# Shaping a nanobody against an Hpt domain-containing protein

The target is an Hpt domain-containing protein from Gammaproteobacteria.

Target sequence: MSQSVDTDNLEMLKEVIGDDLIEILQAYLDTTPAIMMKIQSSLNMGDAASVQLNAHTLKGSSANIGATLLPDLSAQLESLAKAGDLSTQAESIYSSIIQEDRNVSLFLKTYIQQF

Starting nanobody, numbered sequentially rather than by an antibody scheme: QVQLQESGGGLVQAGGSLRLSCAASGGKRRLYFMAWFRQAPGKAREFAAGINIIFRSIDYEDSVKGRFTISRDNAKNTMYLQMNSLKPEDTAVYYCAAVVMAGSGGELDPDDYDYWGKGTQVTVSS

Computed backbone of the complex, before any changes:
Amino acid sequence: MSQSVDTDNLEMLKEVIGDDLIEILQAYLDTTPAIMMKIQSSLNMGDAASVQLNAHTLKGSSANIGATLLPDLSAQLESLAKAGDLSTQAESIYSSIIQEDRNVSLFLKTYIQQF
Amino acid sequence: QVQLQESGGGLVQAGGSLRLSCAASGGKRRLYFMAWFRQAPGKAREFAAGINIIFRSIDYEDSVKGRFTISRDNAKNTMYLQMNSLKPEDTAVYYCAAVVMAGSGGELDPDDYDYWGKGTQVTVSS
Repeated sequence: MSQSVDTDNLEMLKEVIGDDLIEILQAYLDTTPAIMMKIQSSLNMGDAASVQLNAHTLKGSSANIGATLLPDLSAQLESLAKAGDLSTQAESIYSSIIQEDRNVSLFLKTYIQQF
Repeated sequence: QVQLQESGGGLVQAGGSLRLSCAASGGKRRLYFMAWFRQAPGKAREFAAGINIIFRSIDYEDSVKGRFTISRDNAKNTMYLQMNSLKPEDTAVYYCAAVVMAGSGGELDPDDYDYWGKGTQVTVSS
């Protein structure tokens, strides 16, 4: 099993809210690319406040759907941005966020199809 | 359409407490996220506290963390904000806001909210 998403949490929610979970997961998939683009553009511009805001959002949204690594990576980027530190370490963490976002997105697309 | 009704505002001395309520009614879709925003005189409307109805996660703006507690009563479809250790800088109109669809990634941004109450005044005197 992939460690990118905790499926027990999703299965519990599915039992409670049924097919409404599909709409929620699809909304995550639909909105996350814009969050990722904003983080990238804000890093390029040195806009630490915007990096902090969007990393915070990604941390919360990915945690809600049961992602495991992505919230932790997002929290690290948020913390660096809060300190005004957009150096090589922030870029390295963002590279890991990109890869983990891909892992989570692929998992969710497959998960939705199995409804 | 969802209708939001705030109550519980008023005048209180610094160090005191107030409890705000936001009753939600109408609409057939599940509420996804509810939040309290506040607007001090001459300032922009700012996020104070929010609760995700589906995932039950809670978020606080840093200046209220530890002093404010958000909660929800599902049976009454009512969100509460318990405000303790109030300071003069907490003086603001407090607005209840809600999203009924799975939200964008910007729950802190007032532009992402579909429904708003009319607000309730909180005044903290020294």

All structures and binding outcomes here are computed predictions that experiments would have to confirm.

## Trial 1: p.Phe55Gln and p.Ala102Ile

With p.Phe55Gln in CDR2 and p.Ala102Ile in CDR3, the nanobody is less likely to bind, by the model. Its original Phe55 rests against the target's Leu13, Ile24 and Asn64, while its Ala102 grazes target Glu23, Ile24 and Ala27.

The variant cannot be placed reliably on the target. Polar glutamine is plausibly a poor substitute for a ring lying on hydrophobic side chains, but the bulkier isoleucine could also be responsible. The starting sequence remains the working design.

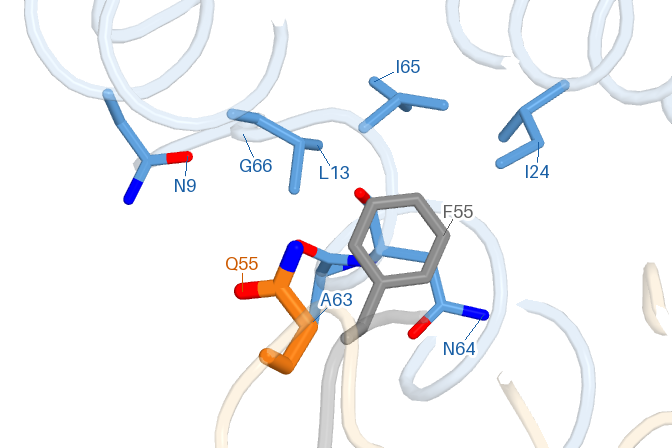
The site of p.Phe55Gln, with the old side chain gray, the new one orange and target residues, including Leu13, Ile24 and Asn64, blue. These views use one predicted model apiece and draw its polar contacts as dashes; the description keeps to bonds found in a majority of the models.

## Trial 2: p.Asn52Tyr and p.Ser57Arg

The CDR2 mutations p.Asn52Tyr and p.Ser57Arg together lower the modelled likelihood of binding. Both original residues are small and polar, and both lightly touch the target's Asn64. Tyrosine and arginine may crowd that spot, though there is no dependable structure of the variant to check this against. Neither is kept.

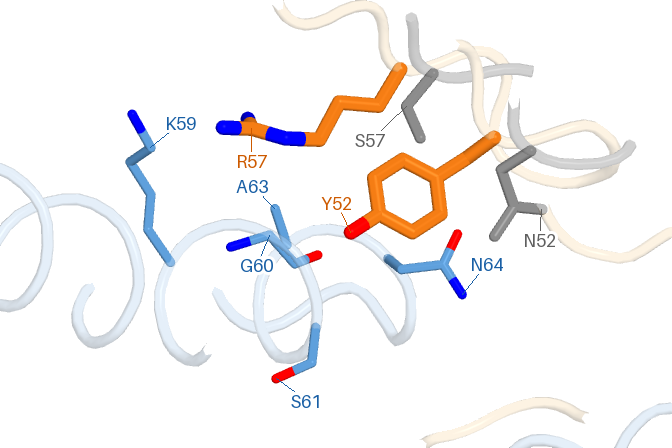
The mutations p.Asn52Tyr and p.Ser57Arg beside target Lys59, Gly60, Ser61, Ala63 and Asn64.

## Trial 3: p.Tyr32Asp

In CDR1, p.Tyr32Asp makes binding less likely, according to the model. The nanobody's Tyr32 only brushes target Ile24 and Asn64, yet replacing it leaves no trustworthy binding orientation. Aspartate is shorter and charged, so it may be costly to bury near a hydrophobic residue such as Ile24. The working design keeps its tyrosine.

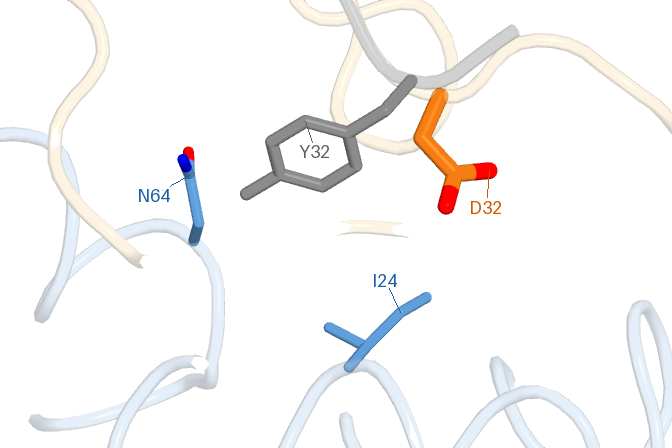
A close view of p.Tyr32Asp with target Ile24 and Asn64.

## Trial 4: p.Phe33Ile and p.Glu107Phe

Combining p.Phe33Ile in CDR1 with p.Glu107Phe in CDR3 gives a nanobody that the model finds more likely to bind. Neither old residue has a consistent partner on the target. The new Ile33 just reaches target Asn64, and the new Phe107 lies against target Gly60 and Asn64. Glycine has no side chain, so it leaves an open patch of helix that a flat ring can cover.

Elsewhere, the nanobody's Tyr32 gains a hydrogen bond to the backbone of target Asn64, and its Asn52 also hydrogen-bonds to that residue. The salt bridge to target Asp20 passes from the nanobody's Arg30 to its Arg29. Its Phe55 loses packing against target Ile24, as does its Leu108 against target Leu53.

The new ring is a tempting explanation, but this trial cannot separate the mutations. Both enter the working design.

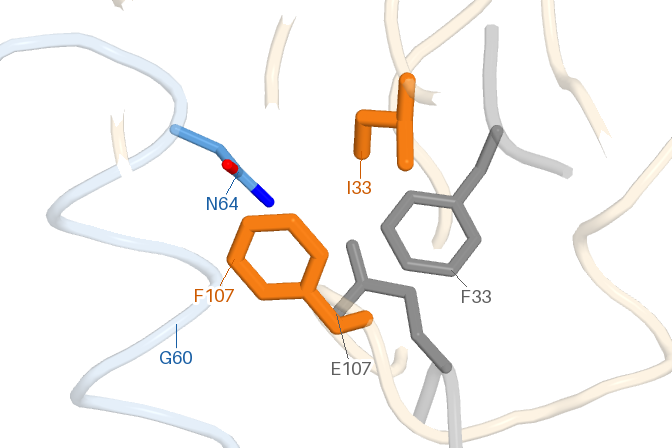
The mutations p.Glu107Phe and p.Phe33Ile with target Gly60 and Asn64.

## Trial 5: p.Ser57Pro

The CDR2 mutation p.Ser57Pro leaves the nanobody less likely to bind in the model. Its Ser57 sits against target Ala63 and hydrogen-bonds to target Asn64. Proline has neither a hydroxyl nor a backbone NH, and here it makes no lasting contact.

The nanobody's Asp59 trades packing against target His56 for a salt bridge with target Lys59, and its Arg29 loses the salt bridge to target Glu23. In this particular sequence, proline seems to give up a polar contact without supplying packing in return. Serine stays.

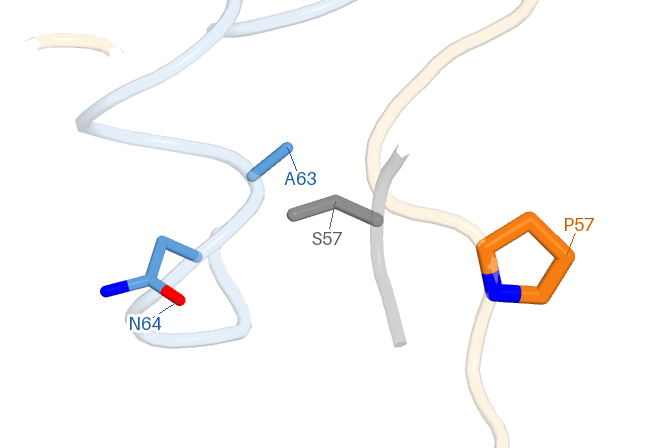
The site of p.Ser57Pro, shown with target Ala63 and Asn64.

## Trial 6: p.Arg29Lys and p.Phe107Tyr

Two conservative mutations, p.Arg29Lys in CDR1 and p.Phe107Tyr in CDR3, reduce the predicted chance of binding. The nanobody's Arg29 forms salt bridges with target Asp20 and Glu23, whereas lysine holds on to neither. Arginine's longer reach and broad charged tip may matter as much as the charge itself.

The new Tyr107 still covers target Gly60 and Asn64 and adds a hydrogen bond to the latter. The lost salt bridges are the more visible cost, but either mutation could contribute, and both are dropped.

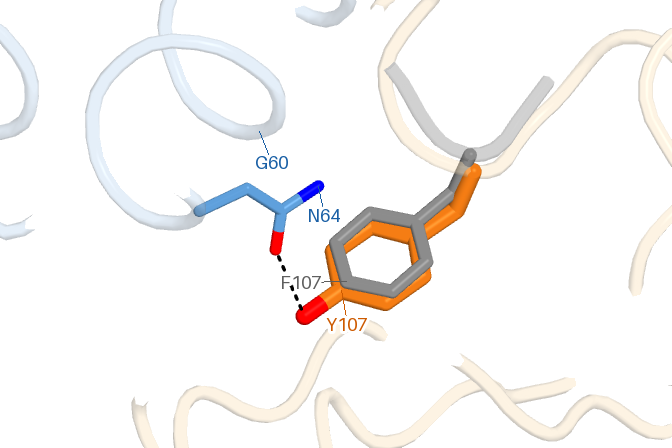
The mutation p.Phe107Tyr next to target Gly60 and Asn64.

## Trial 7: p.Leu108Phe

After p.Leu108Phe in CDR3, the nanobody is far less likely to bind, by the model. Its Leu108 nestles against target His56, while the variant finds no convincing placement. A wider, more rigid ring may be hard to seat there without rearranging the loop. Leucine is retained.

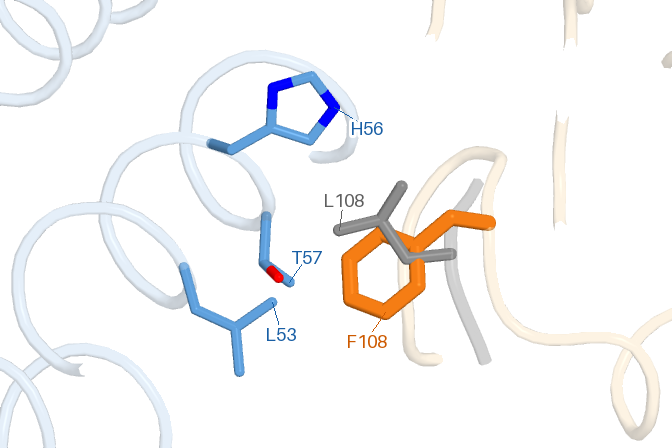
A close view of p.Leu108Phe with target Leu53, His56 and Thr57.

## Trial 8: p.Ala102Gly

Removing a methyl group from CDR3 with p.Ala102Gly makes predicted binding less likely. In the working design, Ala102 presses against target Ile24, whereas glycine only skims target Glu23.

The surroundings shift too. The nanobody's Met101 settles against target Asp20 and Ile24, and the backbone of its Gly105 hydrogen-bonds to target Asn64. However, its Arg29 loses the salt bridge to target Asp20, its Tyr32 the hydrogen bond to the target's Asn64 backbone, and its Ser57 the packing against target Ala63. Alanine probably offers both a small hydrophobic contact and a steadier loop, and it stays.

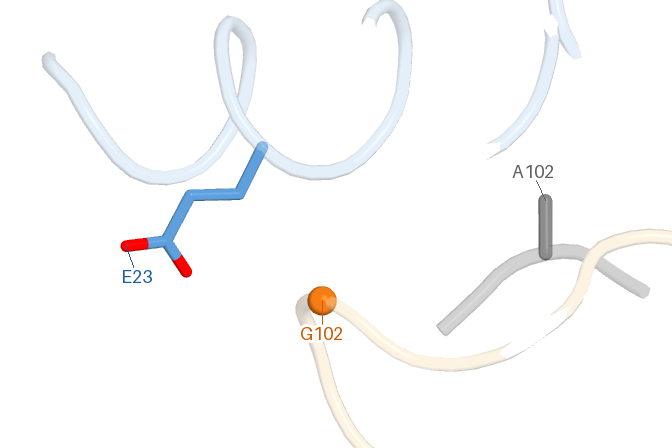
The mutation p.Ala102Gly near target Glu23, with the old binder overlaid on the new pose.

## Trial 9: p.Ala102Gly and p.Gly105Leu

When p.Ala102Gly is joined by p.Gly105Leu, also in CDR3, the model again judges binding less likely than for the working design. The methyl that meets target Ile24 is gone, and a bulky side chain replaces a glycine that barely reaches target Thr57.

The variant's position is too uncertain to reveal new contacts. Leucine does not rescue p.Ala102Gly, but its own effect is unresolved. Neither mutation is carried forward.

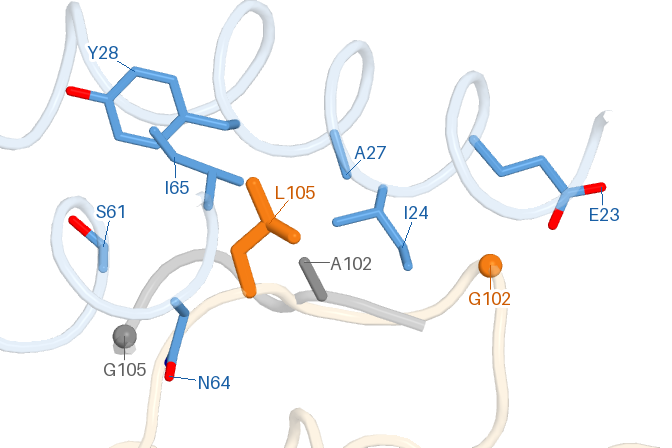
The p.Gly105Leu and p.Ala102Gly variant overlaid on the earlier design's pose, with target residues including Ile24, Ala27, Tyr28 and Ser61.

## Trial 10: p.Phe107Tyr

On its own, p.Phe107Tyr in CDR3 yields a nanobody predicted to be less likely to bind. Where phenylalanine covers target Gly60 and Asn64, tyrosine now makes only glancing contact with Asn64, and the hydrogen bond from trial 6 does not recur.

The added hydroxyl may be awkward to accommodate even when it finds a partner, so the lysine cannot be assumed to explain all of trial 6. Phe107 remains in the working design.

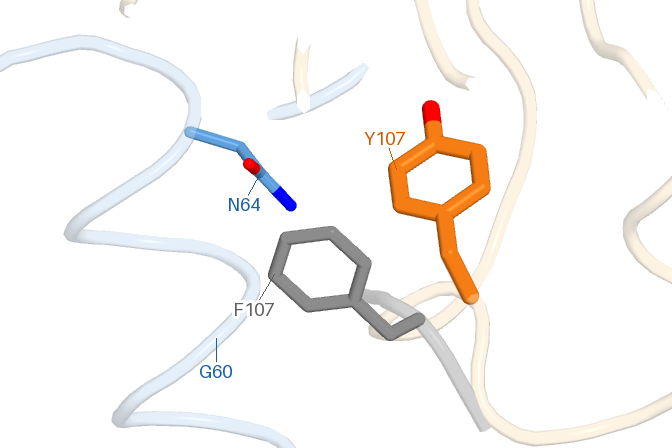
The single mutation p.Phe107Tyr with target Gly60 and Asn64.

## Trial 11: p.Lys28Thr and p.Leu108Phe

Pairing p.Lys28Thr in CDR1 with p.Leu108Phe in CDR3 makes binding far less likely in the model. The nanobody's Lys28 has no regular target partner, while its Leu108 leans on target His56. No reliable complex emerges for the variant.

Since p.Leu108Phe alone causes a large setback in trial 7, it is the likelier cause here. The working design is unchanged.

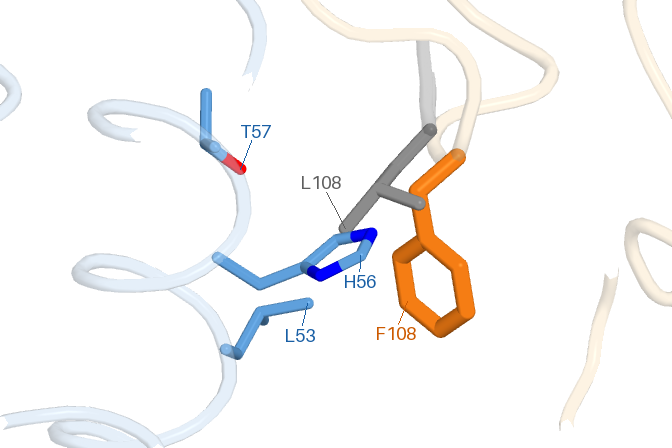
The site of p.Leu108Phe among target Leu53, His56 and Thr57.

## Trial 12: p.Met101Ile

With p.Met101Ile in CDR3, the nanobody is more likely to bind, by the model. Methionine only grazes target Glu23, whereas isoleucine packs against it.

Glutamate is charged at its tip but has a short hydrocarbon stem, which a nonpolar neighbour can lean on. Branched isoleucine is also less flexible than methionine and may hold that contact more steadily. The mutation joins the working design.

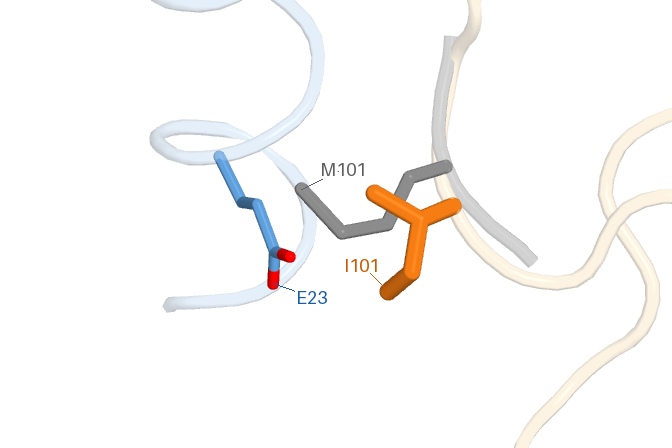
The mutation p.Met101Ile beside target Glu23.

## Trial 13: p.Leu31Ile and p.Ser57Pro

Together, p.Leu31Ile in CDR1 and p.Ser57Pro in CDR2 raise the modelled likelihood of binding. Nanobody position 31 has no persistent target contact before or after. At position 57, the hydrogen bond to target Asn64 disappears, but this time proline fits against both Ala63 and Asn64 of the target. The nanobody's Phe55 also gains packing against target Leu21, while its Arg30 loses a hydrogen bond to the backbone of target Val16.

This sequence differs from that of trial 5 by Ile31 and Ile101. Either might position the loops so that proline can pack, although the contacts do not show how. Both new mutations are carried forward.

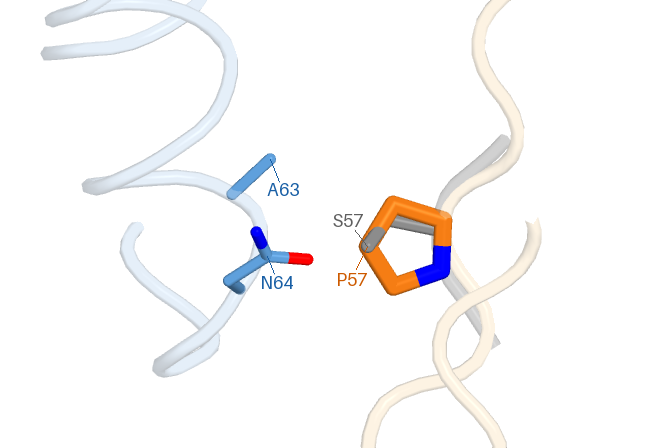
A close view of p.Ser57Pro with target Ala63 and Asn64.

## Trial 14: p.Arg30Lys and p.Phe55Ile

A nanobody carrying p.Arg30Lys in CDR1 and p.Phe55Ile in CDR2 is far less likely to bind, the model predicts. In the working design, Arg30 now lies along target Ile17 and again forms a salt bridge with target Asp20. The nanobody's Phe55 sits among target Leu10, Leu13, Leu21, Asn64, Ile65 and Gly66.

The mutations preserve charge and hydrophobicity, yet the variant has no credible docked arrangement, which suggests that shape matters. Isoleucine may underfill the ring's pocket, lysine may fail to mimic arginine, or both. The pair is set aside.

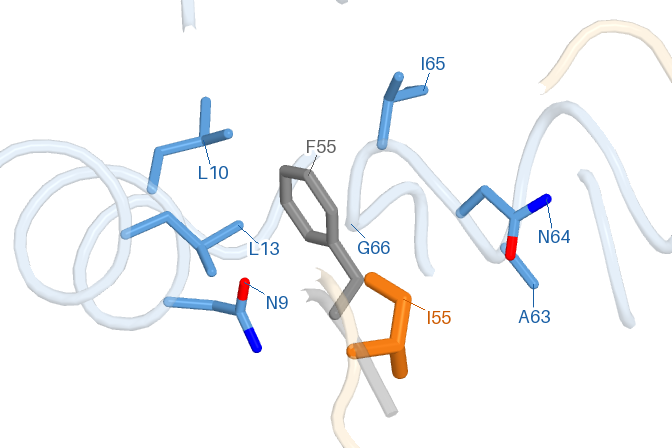
The site of p.Phe55Ile, with target residues including Leu10, Leu13, Asn64 and Ile65.

## Trial 15: p.Gly105Leu and p.Leu108Phe

The CDR3 pair p.Gly105Leu and p.Leu108Phe makes the nanobody less likely to bind, by the model. Its Gly105 only brushes target Thr57 and Ser61, whereas leucine meets target Ala27, Tyr28 and Ser61 and hydrogen-bonds through its backbone to target Asn64. At nanobody position 108, phenylalanine extends the packing from target His56 to the neighbouring Leu53 and Thr57.

These richer contacts do not explain the outcome. The ring can be seated in this variant, but perhaps at the price of loop strain. Neither mutation is kept.

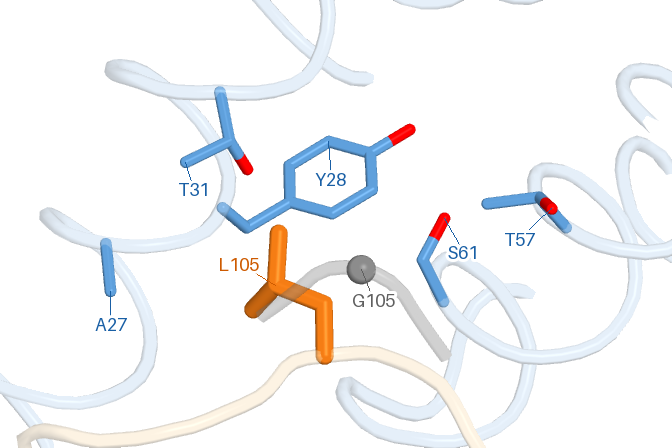
The mutation p.Gly105Leu with target Ala27, Tyr28, Thr31, Thr57 and Ser61.

## The resulting design

The best design overall comes from trial 13 and carries p.Leu31Ile, p.Phe33Ile, p.Ser57Pro, p.Met101Ile and p.Glu107Phe. By the model, it is far more likely to bind than the starting nanobody, and its interface is predicted with moderate confidence.

Final sequence: QVQLQESGGGLVQAGGSLRLSCAASGGKRRIYIMAWFRQAPGKAREFAAGINIIFRPIDYEDSVKGRFTISRDNAKNTMYLQMNSLKPEDTAVYYCAAVVIAGSGGFLDPDDYDYWGKGTQVTVSS

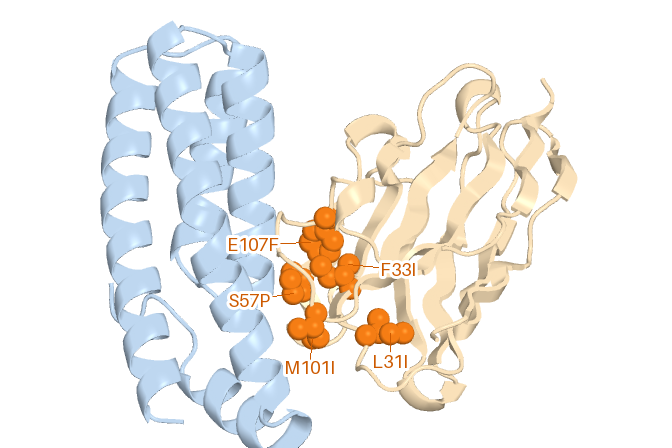
The whole final complex, with the target pale blue, the nanobody pale orange and side chains that differ from the start as orange spheres.

## What this target wants from a binder

The predictions favor close packing around the target's Asn64. The nanobody's Phe55 fills the adjacent leucine-rich pocket, its Phe107 covers target Gly60, and its Tyr32 and Asn52 supply hydrogen bonds to Asn64. Proline at nanobody position 57 adds packing there, but is favored only in the sequence that also has Ile31 and Ile101.

Along the target's Asp20 to Ile24 stretch, the favored design has arginines at positions 29 and 30 for the acidic groups, with compact nonpolar Ile101 and Ala102 alongside. Its Leu108 and Asp59 meet target His56, and its framework Asp62 pairs with target Lys82, though neither aspartate is tested by mutation.

In the nanobody, the predictions argue against aspartate at 32, glycine at 102, tyrosine at 107 and especially phenylalanine at 108. Replacing Phe55, swapping either arginine for lysine, and adding bulk through Tyr52, Arg57, Ile102 or Leu105 are also disfavored, but only as parts of paired mutations. Overall, the model favors side chains of a fitting shape, and neither similar chemistry nor extra contact guarantees a gain.